# Mutations in a minibinder against SOUL heme-binding protein

The target is the SOUL heme-binding protein from Thalassiosirophycidae.

Target sequence: MGMVLGKITVEEPAFSVLFKRSLSSPQTSYEIRRYGQRYAIEAEYDSSSSTTRSPFMTLAGYIGVTKAPENEANEAIAMTAPVAMEQTTEKNKKLMRFILPSKYDEMSKIPKPNNADKVIIKEIAPAVGAVHQFNGSFTDSHCHEKIRALALQLSIDGVDLPKGEDGAVVLDKVKYEWWGFNPPFTLPFLRRNEVWIELSEEQVDKLVAEKKDEQS

Starting binder sequence: GELTKEEKSVVHGFRWFLGLSGDEEGIEEHLESIKDNKHQDVLLMALIEYVEEKNVKLSDEAIKQMKKIMKKNPKKFKDKYPIVEKNRR

Predicted starting complex, target first:
């Protein structure tokens, strides 16, 4: 019963909330989060592929979900939430990431992958950004709809994001990710999905200062 | 009762794997993936949950393999035998 109901039973990356923008539909609510430095493993995949199974199996193999870990230490590593995806600068290529548990807090603690061409260890720098949380399906199409809605709301709120001739934000020039917290068969109403748009410290400072005037 | 932290982690990853496999992999492939895992009992419980939720029809061979694992810990699986039989082809 609990397995279908969307409980998140694994570690998540730590963050603090700097600002919360609560809005009514059809506007997009969001919060500004700060994440610290963390490590991840990532696998590249071709978005013309019919599935994300291949990059998932690659990363799951490294940590040893069901089979022996495919790393030089033979070390089983706990899976965390979310599974993160990112669009690369090449339109056909995306990245899948597993954030490593927080105890892997320096490169020397992270075992090398057996196949370094497939699994890349990344140090993720501290960052600030906007997050919109939503339920329903975790598909690229649905998530990109939410990323566009978040970008629009940030622009309305005064964040200077690059725009095209039609006035829409040019996502190719924005650092964004989409995050799935639940296994895919979790009931849609119980799913936690999030989209992330990375911002600069300066953008966040301006946004927070401007929106303080809305706090009575 | 409660799953250990390690069991929660492997079950979380396996549920992702089941969901991403869709109809492309049969139950026999999933059983093969867990057969030598030290957490095979909790992984089989997750697989049975998937079978029930998706109304997956099980071959006689799949049921045989599931029961082989279930017999190793019969108290843990006593409530699962009816579900497995109910889903027989």
């Amino acid at each position: 019963m609990g397995m279908v109901l969307g409980k998140i039973t694994v570690e998540e990356p730590a963050f603090s909330v700097l600002f919360k923008r609560s809005l009514s539909s059809p506007q997009t609510s969001y919060e500004i989060r700060r994440y610290g430095q963390r490590y991840a493993i990532e696998a590249e995949y071709d978005s013309s592929s019919s599935t994300t199974r291949s990059p998932f199996m690659t990363l799951a193999g490294y940590i040893g979900v069901t089979k022996a870990p495919e790393n030089e230490a033979n070390e089983a590593i706990a899976m965390t939430a979310p599974v993160a995806m990112e669009q690369t600068t090449e339109k056909n290529k995306k990245l899948m990431r597993f954030i490593l548990p927080s105890k892997y807090d320096e490169m020397s603690k992270i075992p090398k992958p057996n196949n370094a061409d497939k699994v890349i260890i990344k140090e993720i720098a501290p960052a600030v950004g906007a997050v919109h949380q939503f339920n329903g399906s975790f598909t690229d199409s649905h998530c990109h709809e939410k990323i566009r809605a978040l970008a629009l709301q940030l622009s309305i709120d005064g964040v200077d994001l690059p725009k095209g001739e039609d006035g829409a934000v040019v996502l190719d020039k924005v650092k964004y990710e989409w995050w799935g917290f639940n296994p895919p068969f979790t009931l849609p109403f119980l799913r936690r999905n999030e989209v992330w748009i990375e911002l600069s410290e300066e953008q966040v400072d301006k946004l927070v200062a401007e929106k303080k005037d809305e706090q009575s | 009762g409660e799953l250990t932290k390690e069991e929660k982690s492997v079950v979380h990853g396996f549920r992702w794997f089941l969901g991403l496999s869709g109809d492309e992999e049969g139950i026999e492939e999933h059983l093969e993936s867990i057969k030598d895992n030290k957490h095979q009992d909790v992984l089989l419980m997750a697989l049975i949950e998937y079978v029930e939720e998706k109304n997956v029809k099980l071959s006689d061979e799949a049921i045989k393999q599931m029961k082989k694992i279930m017999k190793k810990n019969p108290k843990k699986f006593k409530d699962k035998y009816p579900i497995v039989e109910k889903n027989r082809r």

All structures and binding effects here are model predictions, and experiments might show something different.

## Helix 1 and the target's Val65–Thr66 loop

The first design carries R15K in helix 1, where the binder's Arg15 lies against the target's Met3, Pro183 and Phe185. The variant is predicted to bind on par with the starting design, which remains the incumbent. Lysine keeps the same partners, although the binder's Glu49 loses contact with the target's Met3. These partners are nonpolar, so the hydrocarbon stem common to both side chains probably matters more than the charged tip.

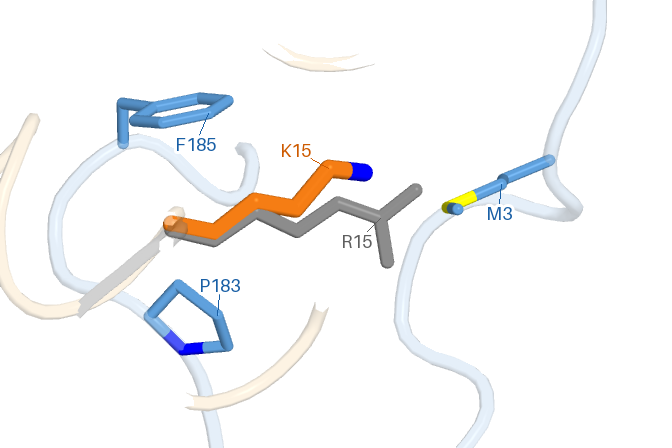
R15K beside the target's Met3, Pro183 and Phe185, with the old side chain in gray, the new one in orange and target residues in blue. Only one of the repeated predictions is pictured each time, with dashes for its possible hydrogen bonds; the text goes by what most predictions agree on, which may be fewer bonds.

V10I lengthens a helix 1 residue that only grazes the target's Val65. Predicted affinity following V10I turns out unchanged, and valine stays. Isoleucine makes fuller contact with Val65, and the binder's Leu43 settles against the target's Thr66. A little extra hydrophobic contact at this margin appears to be worth little.

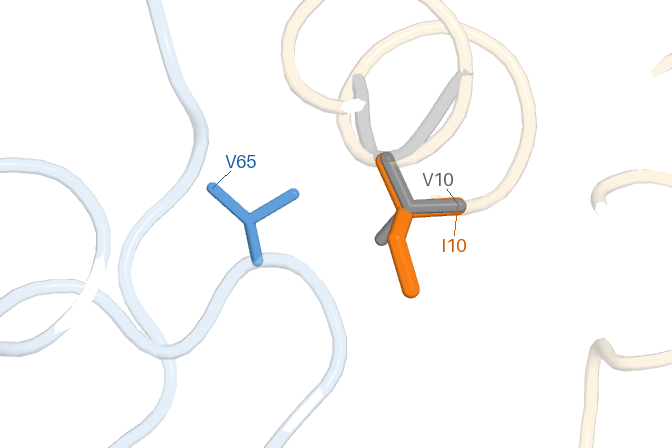
V10I next to the target's Val65.

L43N replaces a helix 3 leucine that has only marginal contact with the target's Thr66. In the modelled complex, this variant binds less favorably than the incumbent and is dropped. Asparagine is just as marginal to Thr66, but other contacts shift. The binder's Phe17 reaches the target's Ala60 and Thr66, and the binder's Ser21 hydrogen-bonds to the target's Arg53, which loses its salt bridge with the binder's Glu25. That loss may contribute, or a polar residue may support the binder's helices less well than leucine.

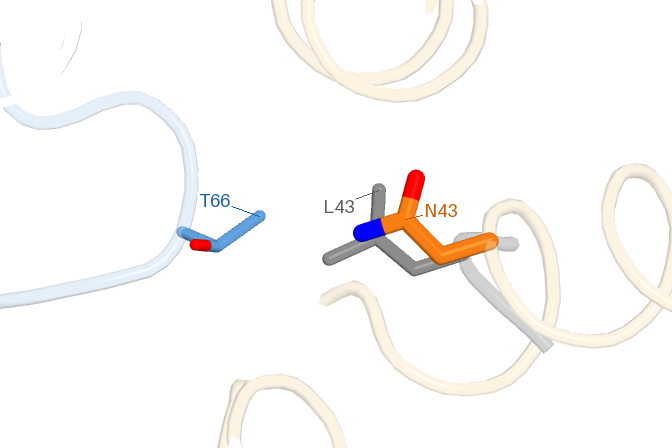
L43N near the target's Thr66.

## The target's N-terminus and Phe56 patch

E49R reverses the charge of a helix 3 residue that rests on the target's Met3. Here the mutation is predicted to keep binding steady, and it is not retained. Arginine gives up Met3 and just brushes the target's Leu5. The binder's Val11 and Met45 pick up the target's Ile8 and Leu5, respectively, while the binder's Lys8 leaves the target's Thr9. The N-terminal segment seems to trade one set of contacts for another with no clear charge preference.

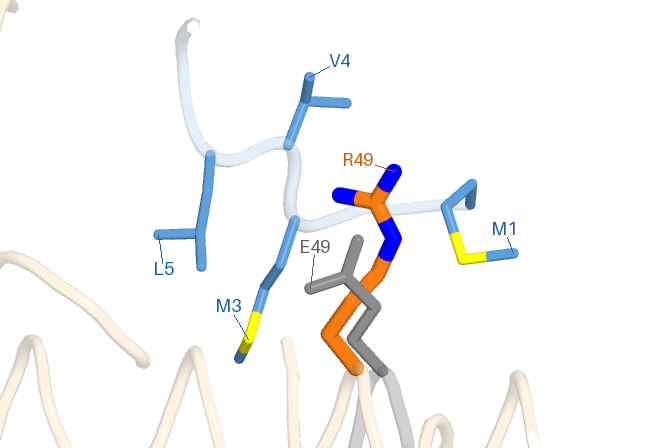
E49R with the target's Met1, Met3, Val4 and Leu5.

E49I puts a branched hydrophobic residue in place of the same glutamate beside the target's Met3. This binder is likely about as tight as the incumbent, so Glu49 stays. Isoleucine contacts the target's Met1 instead, and the binder's Glu53 moves against the target's Phe185. Since acidic, basic and nonpolar residues fare alike, position 49 probably contributes little.

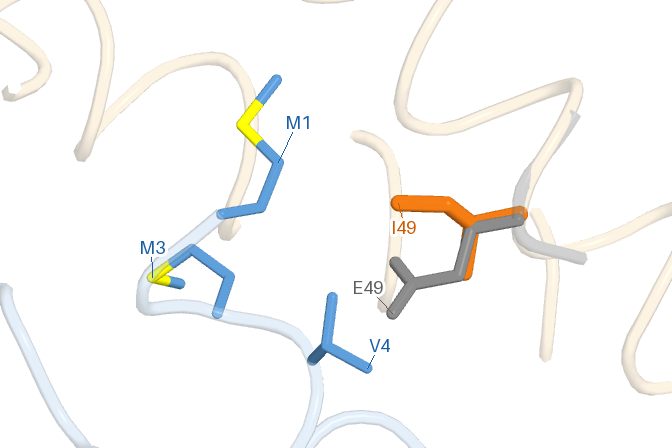
E49I with the target's Met1, Met3 and Val4.

L20S shortens a helix 1 leucine that sits against the target's Arg53, Phe56 and Pro184. Computed affinity following L20S is lower, and leucine is kept. Serine still meets Phe56 but no longer reaches Arg53 or Pro184. The likely cost is the nonpolar bulk that spans the space between the target's helix and its proline-containing loop.

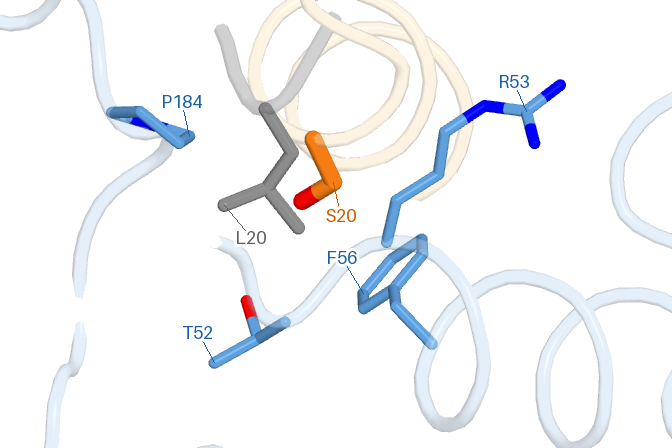
L20S among the target's Thr52, Arg53, Phe56 and Pro184.

E53L removes the charge from a helix 3 residue that lightly touches the target's Val4 and Leu187. In the modelled complex, the variant binds more favorably and becomes the incumbent. Leucine nestles against the target's Met3, Val4 and Phe185. This greasy surface offers a carboxylate no obvious partner, so a side chain that can bury itself there plausibly suits it better.

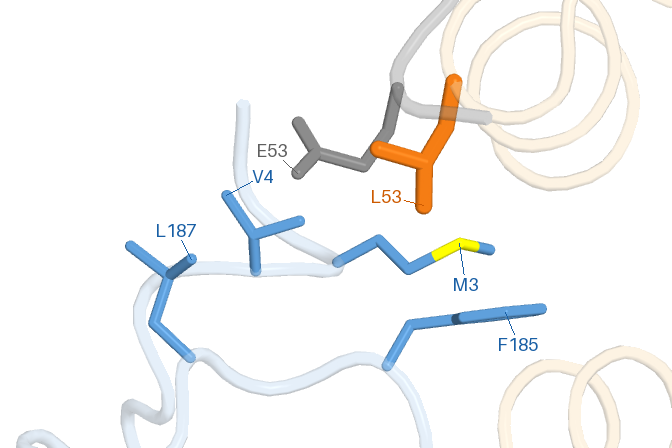
E53L with the target's Met3, Val4, Phe185 and Leu187.

## Around the target's Thr66, Phe185 and Met57

S33M, made on the E53L background, enlarges a helix 2 serine at the fringe of the target's Thr66 and Lys67. Here modelled binding holds steady, and the incumbent stands. Methionine lies against Thr66, and the binder's Glu49 gains contact with the target's Val4. Covering a partly polar loop with a flexible nonpolar chain apparently yields little.

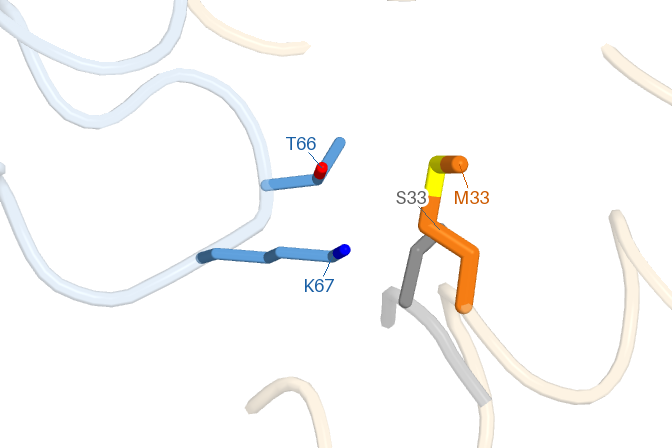
S33M near the target's Thr66 and Lys67.

Y50W enlarges a helix 3 aromatic residue that contacts the target's Met3 and Phe185 in the incumbent. The new binder is expected to be on par with it, and tyrosine stays. Tryptophan has the same partners, while the backbone of the binder's Ser33 gains a hydrogen bond to the target's Thr66. Tyrosine probably already covers the useful part of this surface.

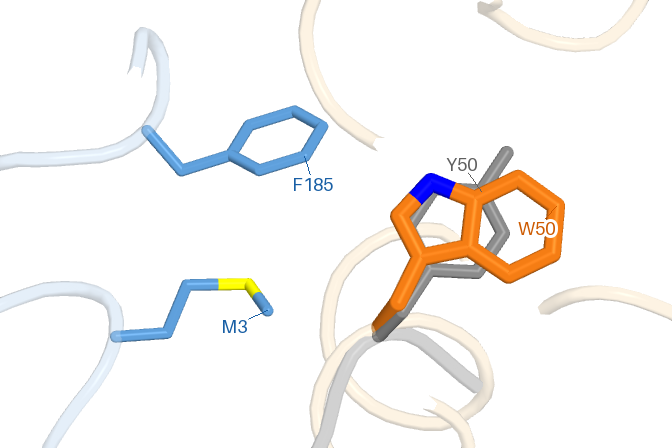
Y50W against the target's Met3 and Phe185.

F17S swaps a helix 1 phenylalanine, which leans on the target's Met57, for a small polar residue. Predicted affinity following F17S turns out higher, and the new incumbent carries E53L+F17S. Serine still contacts Met57, and the gains appear elsewhere. The binder's Glu29 forms a salt bridge with the target's Arg53, while the binder's Ser33 hydrogen-bonds to the target's Thr66 and the binder's Leu43 closes against that same threonine. Removing the ring may let helix 2 and its neighbors seat more closely on the target.

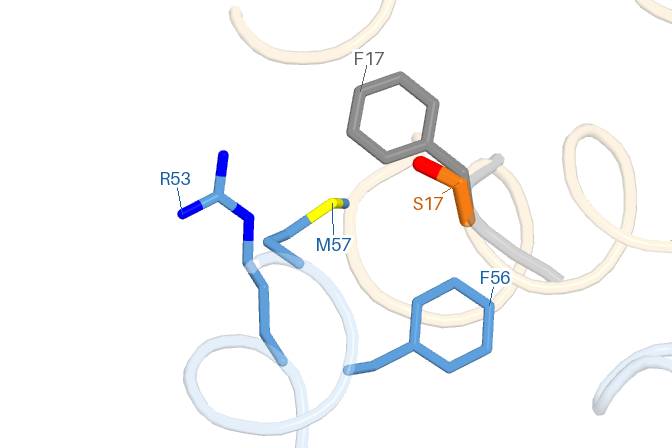
F17S with the target's Arg53, Phe56 and Met57.

## Helix 1 and the target's Gly180–Phe185 loop

R15L removes the charge from the binder residue lying on the target's Met3, Pro183 and Phe185. In the modelled complex, the variant binds as favorably as the incumbent and is not carried forward. Leucine preserves those contacts. The binder's Leu3 and Val11 also reach Met3, the binder's Lys8 shifts from the target's Thr9 to Ile8, and the binder's Leu43 leaves the target's Thr66. Together with R15K, this suggests that position 15 supplies nonpolar surface and does not need a charge.

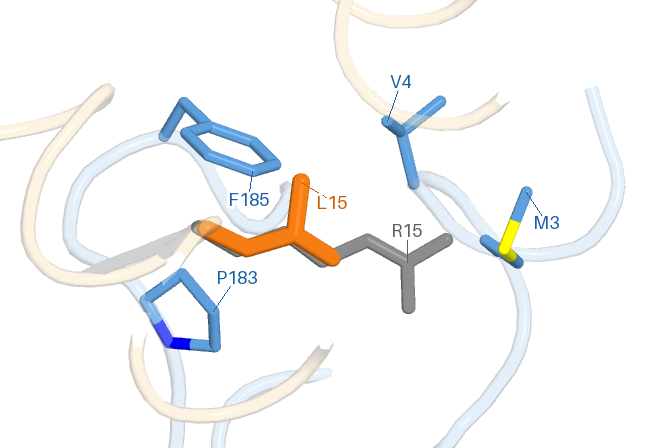
R15L with the target's Met3, Val4, Pro183 and Phe185.

W16F shrinks the helix 1 tryptophan surrounded by the target's Phe56, Met79, Val83, Gly180, Asn182, Pro183 and Pro184. Here the mutation lowers predicted binding sharply, and tryptophan is retained. Phenylalanine keeps most of these neighbors, losing Gly180 and gaining the target's Phe181. So modest a change in partners does not explain the size of the drop. The larger indole probably fills the pocket in a way that a single ring cannot.

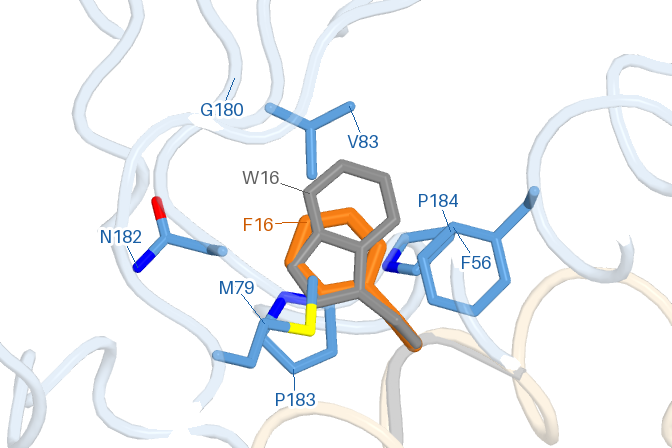
W16F in the pocket formed by the target's Phe56, Met79, Val83, Gly180, Asn182, Pro183 and Pro184.

## The flanks at the target's Thr66 and Phe185

F14R introduces a charge in helix 1 where the binder's Phe14 rests against the target's Thr66. The resulting binder is likely looser than the incumbent and is set aside. Arginine hydrogen-bonds to the Thr66 backbone, and the binder's Tyr50 gains contact with the target's Met3. However, the binder's Ser33 loses both its hydrogen bond to Thr66 and its contact with the target's Lys67, and the binder's Ile34 comes away from Thr66. The new bond apparently cannot repay the loss of the ring and the disturbance to helix 2.

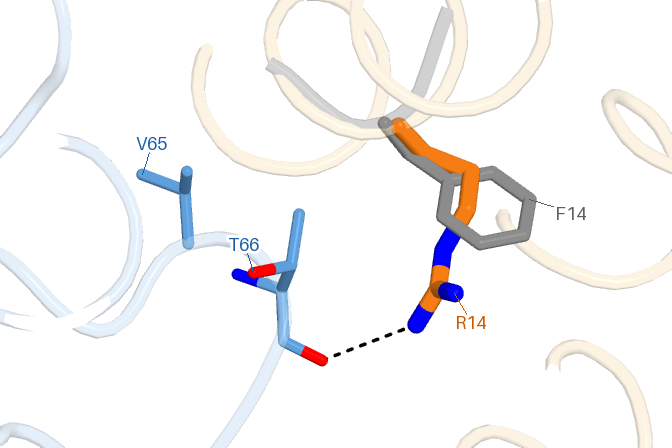
F14R beside the target's Val65 and Thr66.

K54E reverses the charge of a helix 3 lysine that skims the target's Phe185. Computed affinity following K54E is unchanged, so lysine stays. Glutamate makes closer contact with Phe185, but no salt bridge forms or breaks, which may be why the sign of the charge makes little difference.

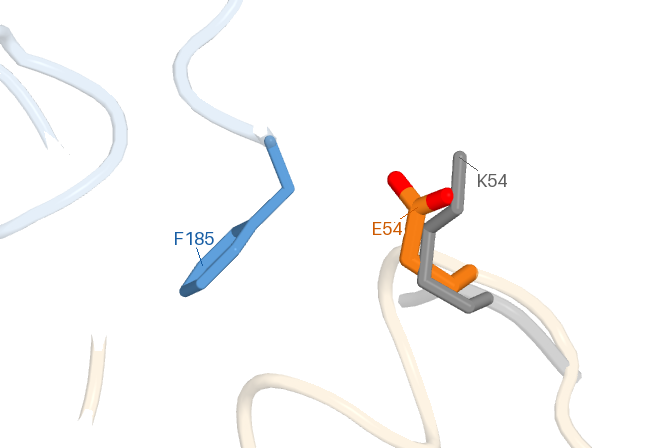
K54E next to the target's Phe185.

S33M is tested again, now on the E53L+F17S background, where the binder's Ser33 hydrogen-bonds to the target's Thr66 and touches Lys67. In the modelled complex, the variant binds as favorably as the incumbent, and serine is kept. Methionine exchanges those interactions for nonpolar contact with Thr66. The binder's Ile34 and Leu43 lose Thr66, and its Ser21 loses a contact with the target's Arg53. Methionine may offset these losses, and the ties on both backgrounds suggest that the serine hydrogen bond is dispensable.

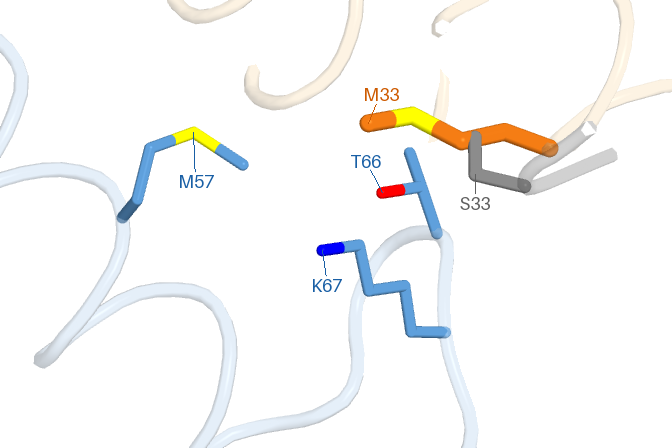
S33M with the target's Met57, Thr66 and Lys67.

## The resulting interface

The best design overall carries F17S+E53L. It is predicted to bind better than the starting design, and its interface is modelled with confidence.

Final binder sequence: GELTKEEKSVVHGFRWSLGLSGDEEGIEEHLESIKDNKHQDVLLMALIEYVELKNVKLSDEAIKQMKKIMKKNPKKFKDKYPIVEKNRR

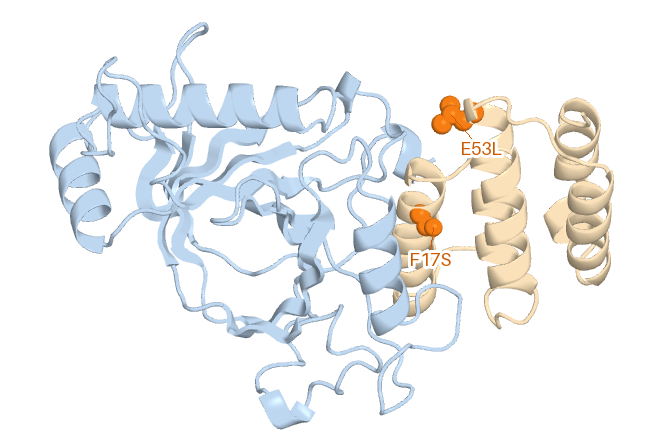
The whole final complex, with the target in pale blue, the binder in pale orange and the side chains changed by F17S+E53L as orange spheres.

The predictions favor a binder anchored by helix 1. Tryptophan at position 16 fills the pocket between the target's Phe56, Met79, Val83 and Gly180–Pro184 loop, and even phenylalanine is a poor substitute. Leucine at 20 bridges the target's Arg53, Phe56 and Pro184, while phenylalanine at 14 covers the target's Thr66. Position 17 does better with small serine than with phenylalanine, possibly by making room for helix 2 to engage Arg53 and Thr66.

On helix 3, the predictions favor leucine at 43 and at 53. The latter faces the target's hydrophobic surface around Phe185, which is the contact it retains in the final model. Position 15 accepts arginine, lysine or leucine, position 50 accepts tyrosine or tryptophan, and positions 10, 33, 49 and 54 tolerate the alternatives tested. The choices to avoid are a smaller ring at 16, serine at 20, asparagine at 43, arginine at 14, and a return to phenylalanine at 17 or glutamate at 53.